# Mutating a minibinder against Halioglobus phosphoglycerate mutase

This site on phosphoglycerate mutase from Halioglobus posed two chemical problems at once. A patch rich in tryptophan and other aromatic side chains offered nonpolar surface to bury. Next to it lay a cluster of arginines, which are costly to shield from water without polar partners. A 76-residue minibinder had to accommodate both. All structures and binding effects described here were computed, and none was measured.

Target sequence: MNRRLTLLRHAHAERPAGRCVGQWEHPLSTHGQRQIAALASHWTGPLPSRIVSSDIGRARQTAEILADLLNAPAPHIDVRLREISMGHWEGQSWDTLYATHQAAVDHWGQHWVDEGPPGGESAVQVAERMHAVVDQSPPGTLLVGHRGALGILLCELAGQPLTGAFNYSFANAAPVSLN

Starting binder: MNPVFVMALEPYLDEVIDPNGDPILRITPEGDPDASSSSSALRIRITEEGKERLKERIKEADSAALRGAKLELRPA

Co-folded model of the target and the binder:
Amino acid sequence: MNRRLTLLRHAHAERPAGRCVGQWEHPLSTHGQRQIAALASHWTGPLPSRIVSSDIGRARQTAEILADLLNAPAPHIDVRLREISMGHWEGQSWDTLYATHQAAVDHWGQHWVDEGPPGGESAVQVAERMHAVVDQSPPGTLLVGHRGALGILLCELAGQPLTGAFNYSFANAAPVSLN
Amino acid sequence: MNPVFVMALEPYLDEVIDPNGDPILRITPEGDPDASSSSSALRIRITEEGKERLKERIKEADSAALRGAKLELRPA
């Protein structure tokens, strides 16, 4: 299928190292703002005819700033582009989670395709909602999202096992084309 | 690959990934039974300086989630 879509992971954001993030909010960093400016100044090819972004602030801000700098249409928000939800683990340090809930963390690390953390999402659930957005996206659409969810989407679209979803490496603010 | 490992590593990766970098750094968790020769490794473009910075950050973090990470440079 010829989708002619572009995926973009949000620009660099401020966040405490060592914590489980998921959908937890963190602002764009100064470095992230510079990444967006550089992306806009070096943008090649046609401008996106439509921009759709996760509602999570770091993605929304990336999309809004980029659209303004490119003179592209204002972004639409679609919550289905959110990062994988880590549920009750969001905001906790990984060291604390390992110290207090090691068996649950190990279990999720082995079964994450079909099971979410408590209150969170499985990779299958993320794949379904991300795939639906892609199916509804006309050619020329730029989708602004998050590394985990984008990696899951790439496996889903390629027909690859979701166990490989976290092998994808997305640089902040570096576009990836889908055909 | 185990998403806990990748999520714990991500803030340090975000400081060093360079889409124009060469070589490609292959990163594997030491305790992962699929890590040694499989496609389960995380691969990033990086500079030599970025690799050394990443090693330092992992060591300083001394995190259970990152225990035993192995970093190998490979040609692009």

The binder's first helix spanned both regions, with P3, V4, V6 and M7 on the target's aromatic patch and E10 and D14 facing its arginines. Every mutation below was in the binder, and each variant was compared with the parent sequence, meaning the best design at that point.

## T28->S

T28, in the binder's first strand, had no lasting contact with the target. Serine there was predicted to diminish binding sharply, and no reliable complex emerged. The contacts did not explain this, although β-branched threonine generally suits strands better than serine and may have supported the fold.

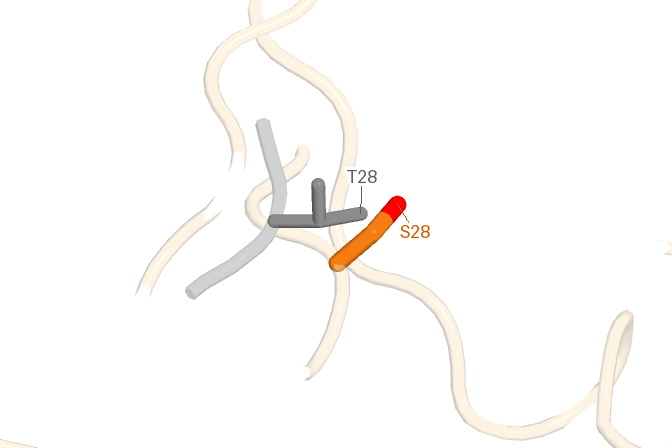
T28->S overlaid on the parent's pose, with no target residue near enough to draw; close-ups show old side chains in gray, new ones in orange and target residues in blue. The close-ups each come from a single predicted structure, whose polar contacts are dashed; the text goes by what most predictions agree on, which may be fewer bonds.

## R43->E

R43, in the second strand, only grazed target N167 and S169. Reversing its charge was predicted to boost binding, and the variant became the parent sequence. Glutamate merely brushed S169, so no new bond accounted for the gain. Removing a positive charge may have suited the arginine-rich site.

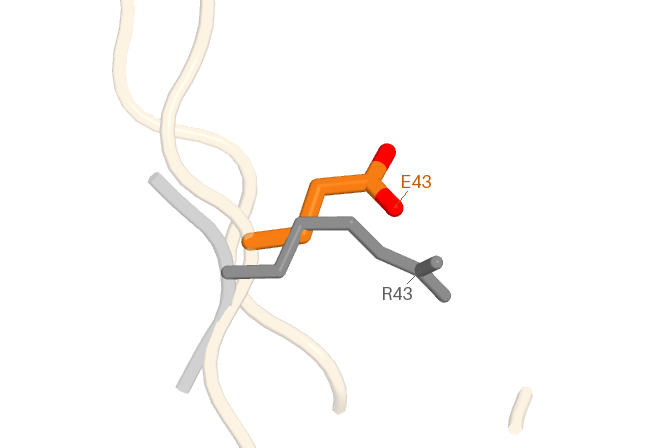
R43->E, with no target residue close enough to show.

## A64->P

Loop residue A64 rested against target Y98. Proline was predicted to be harmless but no improvement, so the parent stayed. It kept the same contact, suggesting that either small nonpolar residue could serve.

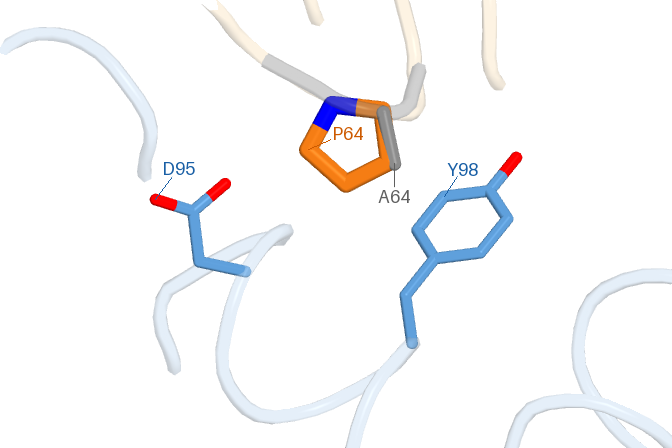
A64->P beside target D95 and Y98.

## M1->S, E10->Y and E43->T

The backbone of M1 hydrogen-bonded to target T163 and N167. E10, in the first helix, formed salt bridges with target R9, R15 and R147, while E43 skimmed S169. Together, the mutations were predicted to be very harmful, and the variant could not be placed with confidence. Losing the carboxylate among the arginines was a plausible cause, but its effect was not isolated.

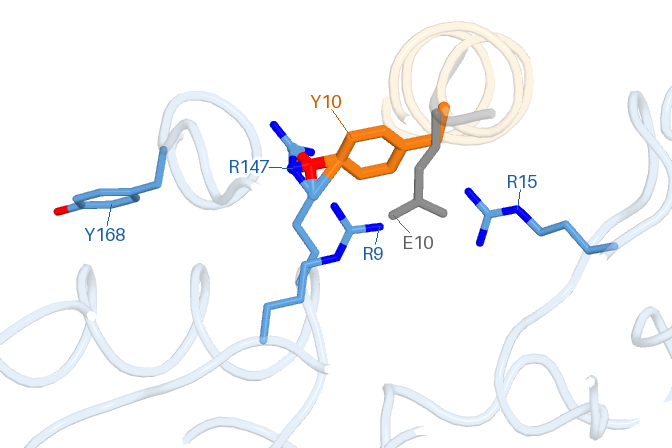
E10->Y with target R9, R15, R147 and Y168.

## A8->V

A8, in the first helix, lay against target W94. Valine was predicted to be helpful and was carried forward. It still touched W94, and its extra methyl groups probably covered the indole ring more fully. The gain came despite the loss of a hydrogen bond from binder S63 to target D95.

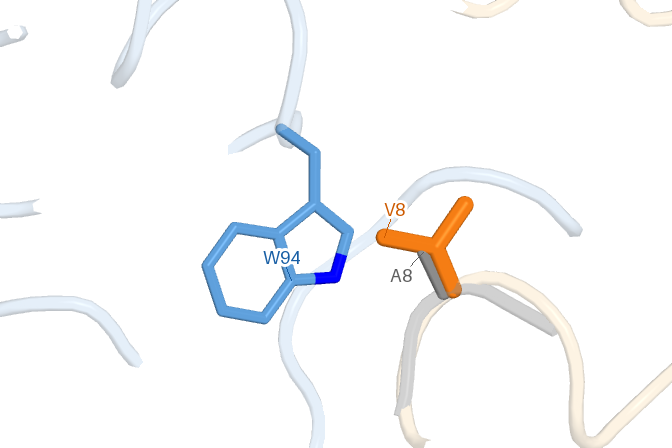
A8->V next to target W94.

## T28->S in the new parent

With E43 and V8 in place, T28 still made no consistent target contact. Serine was predicted to diminish binding again, though less severely, and was dropped. It stayed off the interface, while binder I44 lost contact with target S169. An indirect effect through the fold would fit both results.

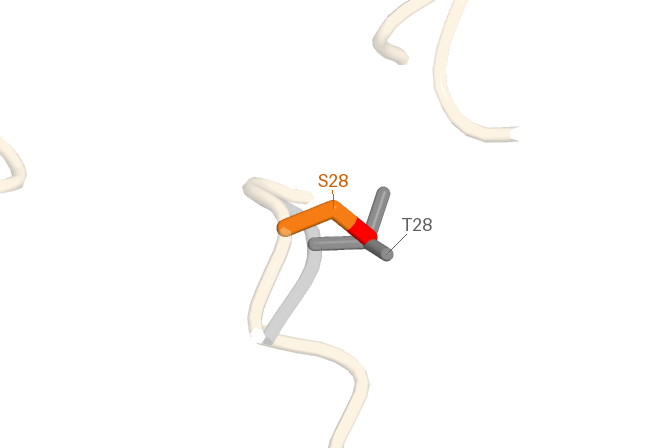
T28->S, with no target residue within drawing range.

## M7->S, E10->H and A65->I

M7 nestled among target M86, W94, W108 and F166, E10 paired with the arginines, and loop residue A65 touched target Y98. The combination was predicted to be harmful and was not kept.

Of the old hydrophobic partners, S7 retained only W94, adding a backbone hydrogen bond with target R15. H10 hydrogen-bonded to target R147 but made no salt bridges, and I65 lay against W94. The hydrogen bonds at binder M1 also disappeared. Reduced burial and lost charge pairing could both have contributed.

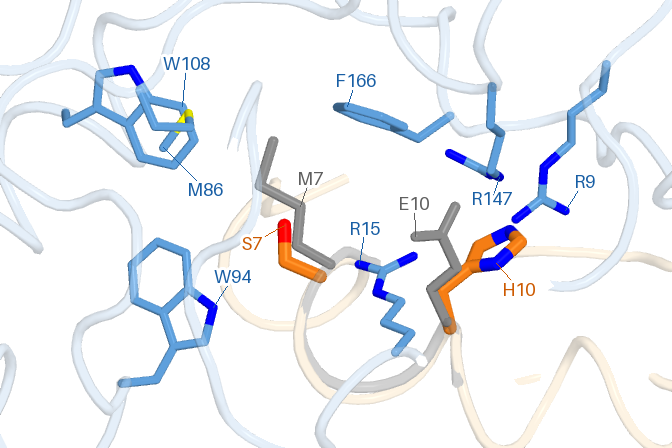
M7->S and E10->H amid target R9, R15, M86, W94, W108, R147 and F166.

## P11->A

P11, in the first helix, leaned on target R15. Alanine was predicted to diminish binding greatly, so proline stayed. A11 instead met target G18, forming a backbone hydrogen bond. Binder Y12 and D14 gained hydrogen bonds too, but E10 lost its salt bridges to target R9 and R15. Proline's constrained backbone may have held this segment where those charges could pair.

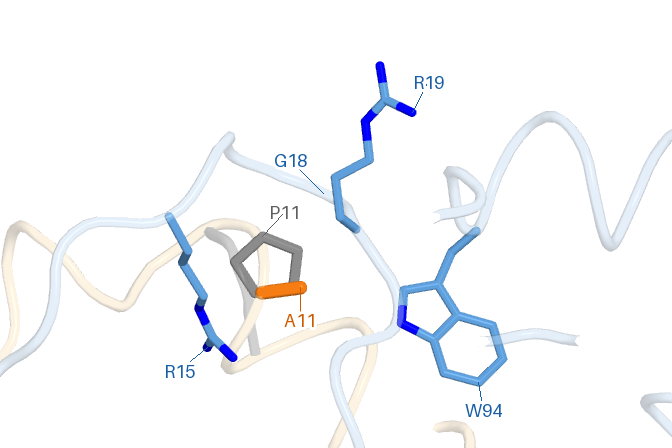
P11->A with target R15, G18, R19 and W94, the old binder overlaid on the new pose.

## M7->L

This variant changed only M7, which sat in the pocket formed by target M86, W94, W108 and F166. Leucine was predicted to be very harmful and was discarded. It kept the aromatic contacts but missed M86, and binder M1 and A41 lost backbone hydrogen bonds to target N167. Methionine's longer, flexible side chain probably reached where leucine could not. Shape seemed to matter as well as hydrophobicity, since even the earlier serine combination had a smaller predicted penalty.

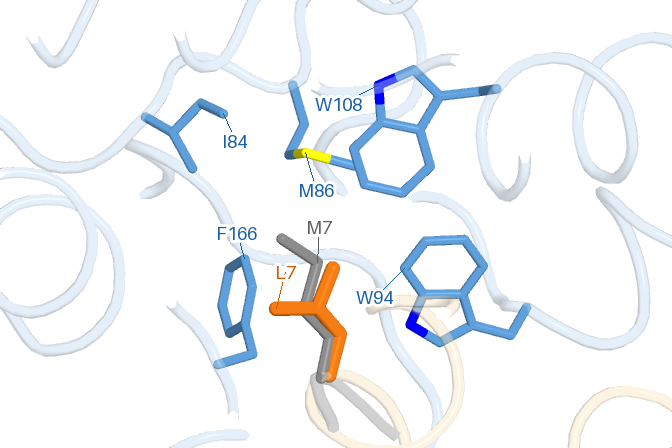
M7->L among target I84, M86, W94, W108 and F166.

## M7->V, V8->Y and S38->H

M7 occupied that same pocket, V8 touched target W94, and loop residue S38 lightly brushed target N167. Changing all three was predicted to diminish binding severely, leaving no dependable pose. Valine may have been too short for the pocket, or tyrosine too bulky beside W94, but the causes could not be separated.

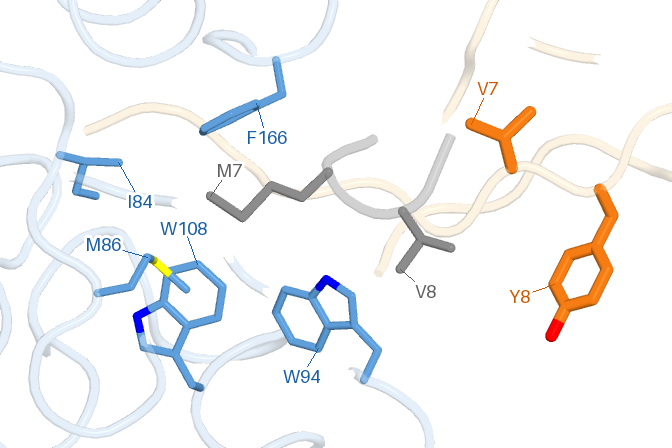
M7->V and V8->Y overlaid on the parent's pose, with target I84, M86, W94, W108 and F166.

## P3->A, V6->Q and Y12->F

Along the first helix, P3 contacted target W108, W112 and F166, V6 touched target F166, and Y12 met target A17. This set was predicted to be highly harmful, and its placement was uncertain. Shrinking P3 and making V6 polar could each have weakened coverage of the aromatic patch, though neither was tested alone.

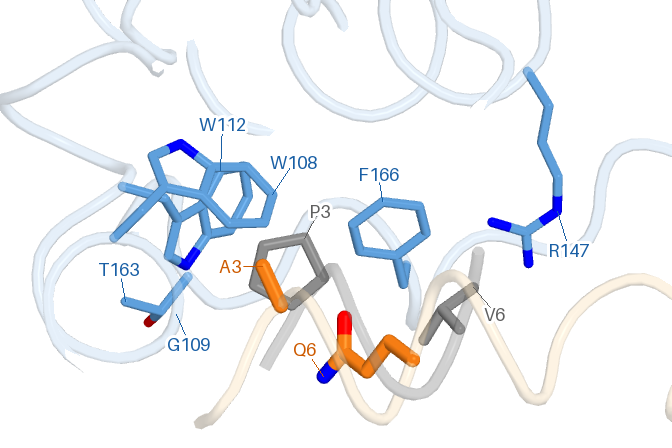
P3->A and V6->Q near target W108, G109, W112, R147, T163 and F166.

## D14->E

D14, in the first helix, formed salt bridges with target R9 and R15 in this parent. Glutamate was predicted to diminish binding drastically, and no trustworthy pose was found. Since the charge was unchanged, the extra methylene may have misplaced the carboxylate.

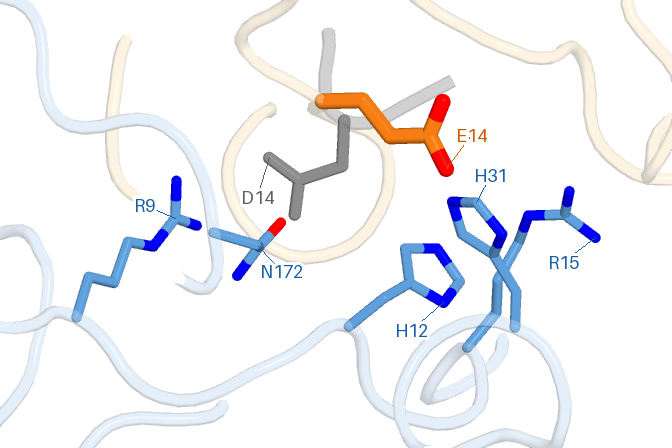
D14->E with target R9, H12, R15, H31 and N172.

## I17->Q, S39->E and A64->P

All three positions lay in binder loops. I17 touched target A171, the backbone of S39 hydrogen-bonded to target N167, and A64 by now lacked a stable contact. The trio was predicted to boost binding and became the parent sequence.

Q17 and E39 preserved the old contacts, and P64 rested on target Y98. Binder V6 gained contact with target R147, while E10 lost its salt bridge to that arginine. Added negative charge or a stiffer loop might have helped, but no mutation could be credited individually. A64->P alone had made little difference in an earlier parent.

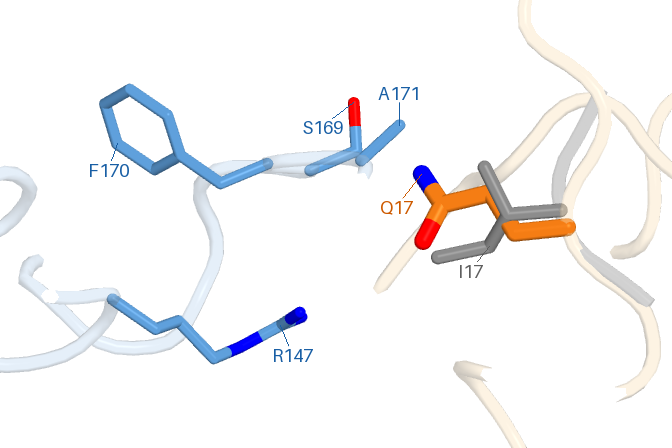
I17->Q near target R147, S169, F170 and A171.

## P11->Y

P11 still lay against target R15. Tyrosine was predicted to be very harmful, with no credible complex. Both a smaller and a larger replacement had now fared poorly, which suggested that proline's particular geometry mattered.

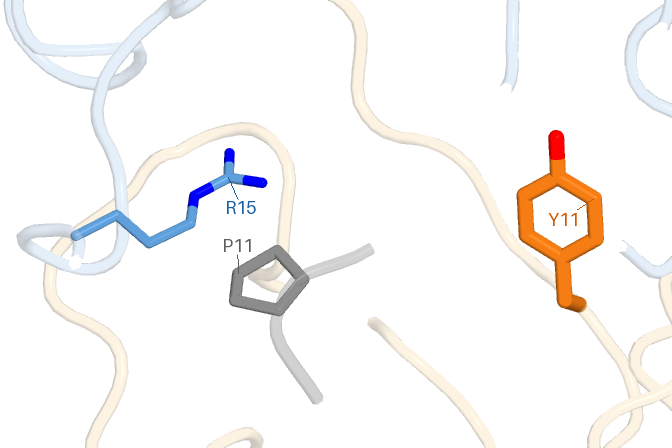
P11->Y overlaid on the parent's pose beside target R15.

## P23->L, R53->K and K55->E

Loop residue P23 and second-helix residues R53 and K55 had no persistent target contacts. The mutations were predicted to be harmless overall, and the parent was retained. The new side chains also stayed off the target. Binder V6, P19 and I44 lost contacts with target R147, A171 and S169, respectively, at little apparent cost.

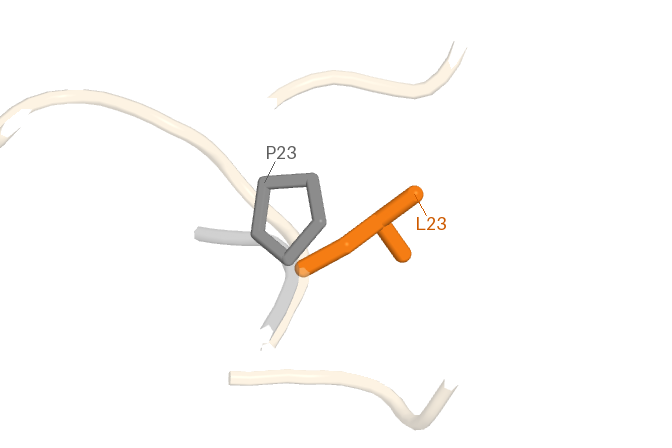
P23->L, with no target residue close enough to draw.

## K51->R, K55->E and D62->N

K51 and K55 in the second helix, like loop residue D62, did not steadily engage the target. This variant was predicted to leave binding essentially unchanged and was not adopted. The replacements made no lasting contacts either, which probably explained the tolerance.

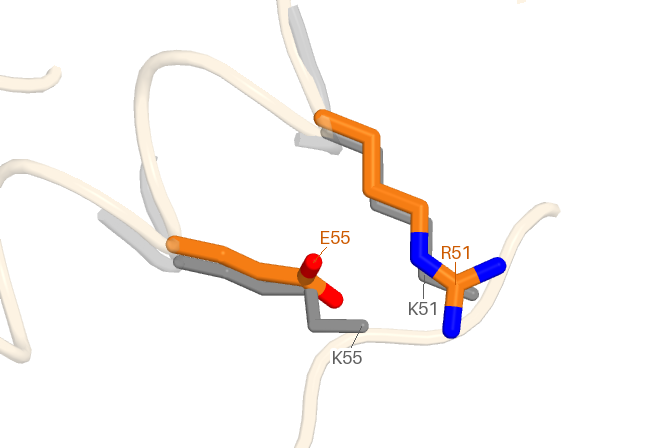
K51->R and K55->E, with no target residue near enough to show.

## The resulting design

The best design carried A8->V, I17->Q, S39->E, R43->E and A64->P. It was predicted to bind far better than the starting binder, with a confidently modelled interface.

Final binder: MNPVFVMVLEPYLDEVQDPNGDPILRITPEGDPDASSSESALEIRITEEGKERLKERIKEADSPALRGAKLELRPA

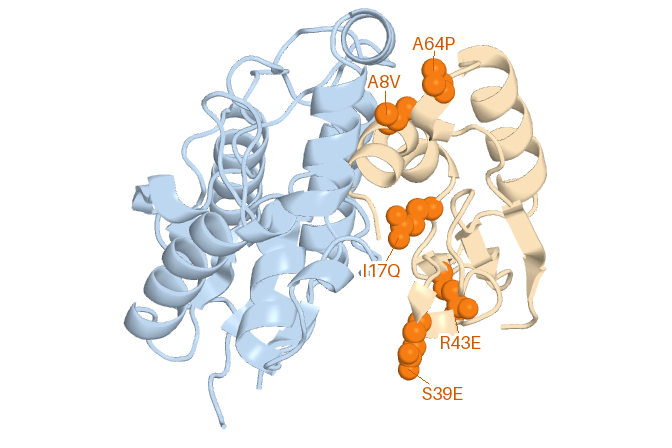
The final complex, with the target in pale blue, the binder in pale orange and side chains that differ from the start as orange spheres.

## What this target wants from a binder

The predictions favored a closely fitted first helix. Nonpolar P3, V4 and V6 covered the target's aromatic patch, methionine at position 7 reached target M86, and valine was preferred to alanine at position 8 against target W94.

Toward the arginines, the predictions favored proline at position 11 and aspartate at 14. E10 paired with target R9 and R15 despite lying near negatively charged E83, but it was only ever changed alongside other residues. At the edge, the backbones of binder M1, E39 and A41 hydrogen-bonded to target N167, and glutamate was preferred to arginine at position 43.

The changes to avoid included seemingly conservative ones: M7->L, D14->E and, away from the interface, T28->S. The second-helix positions tested were more forgiving, but offered no predicted gain in binding.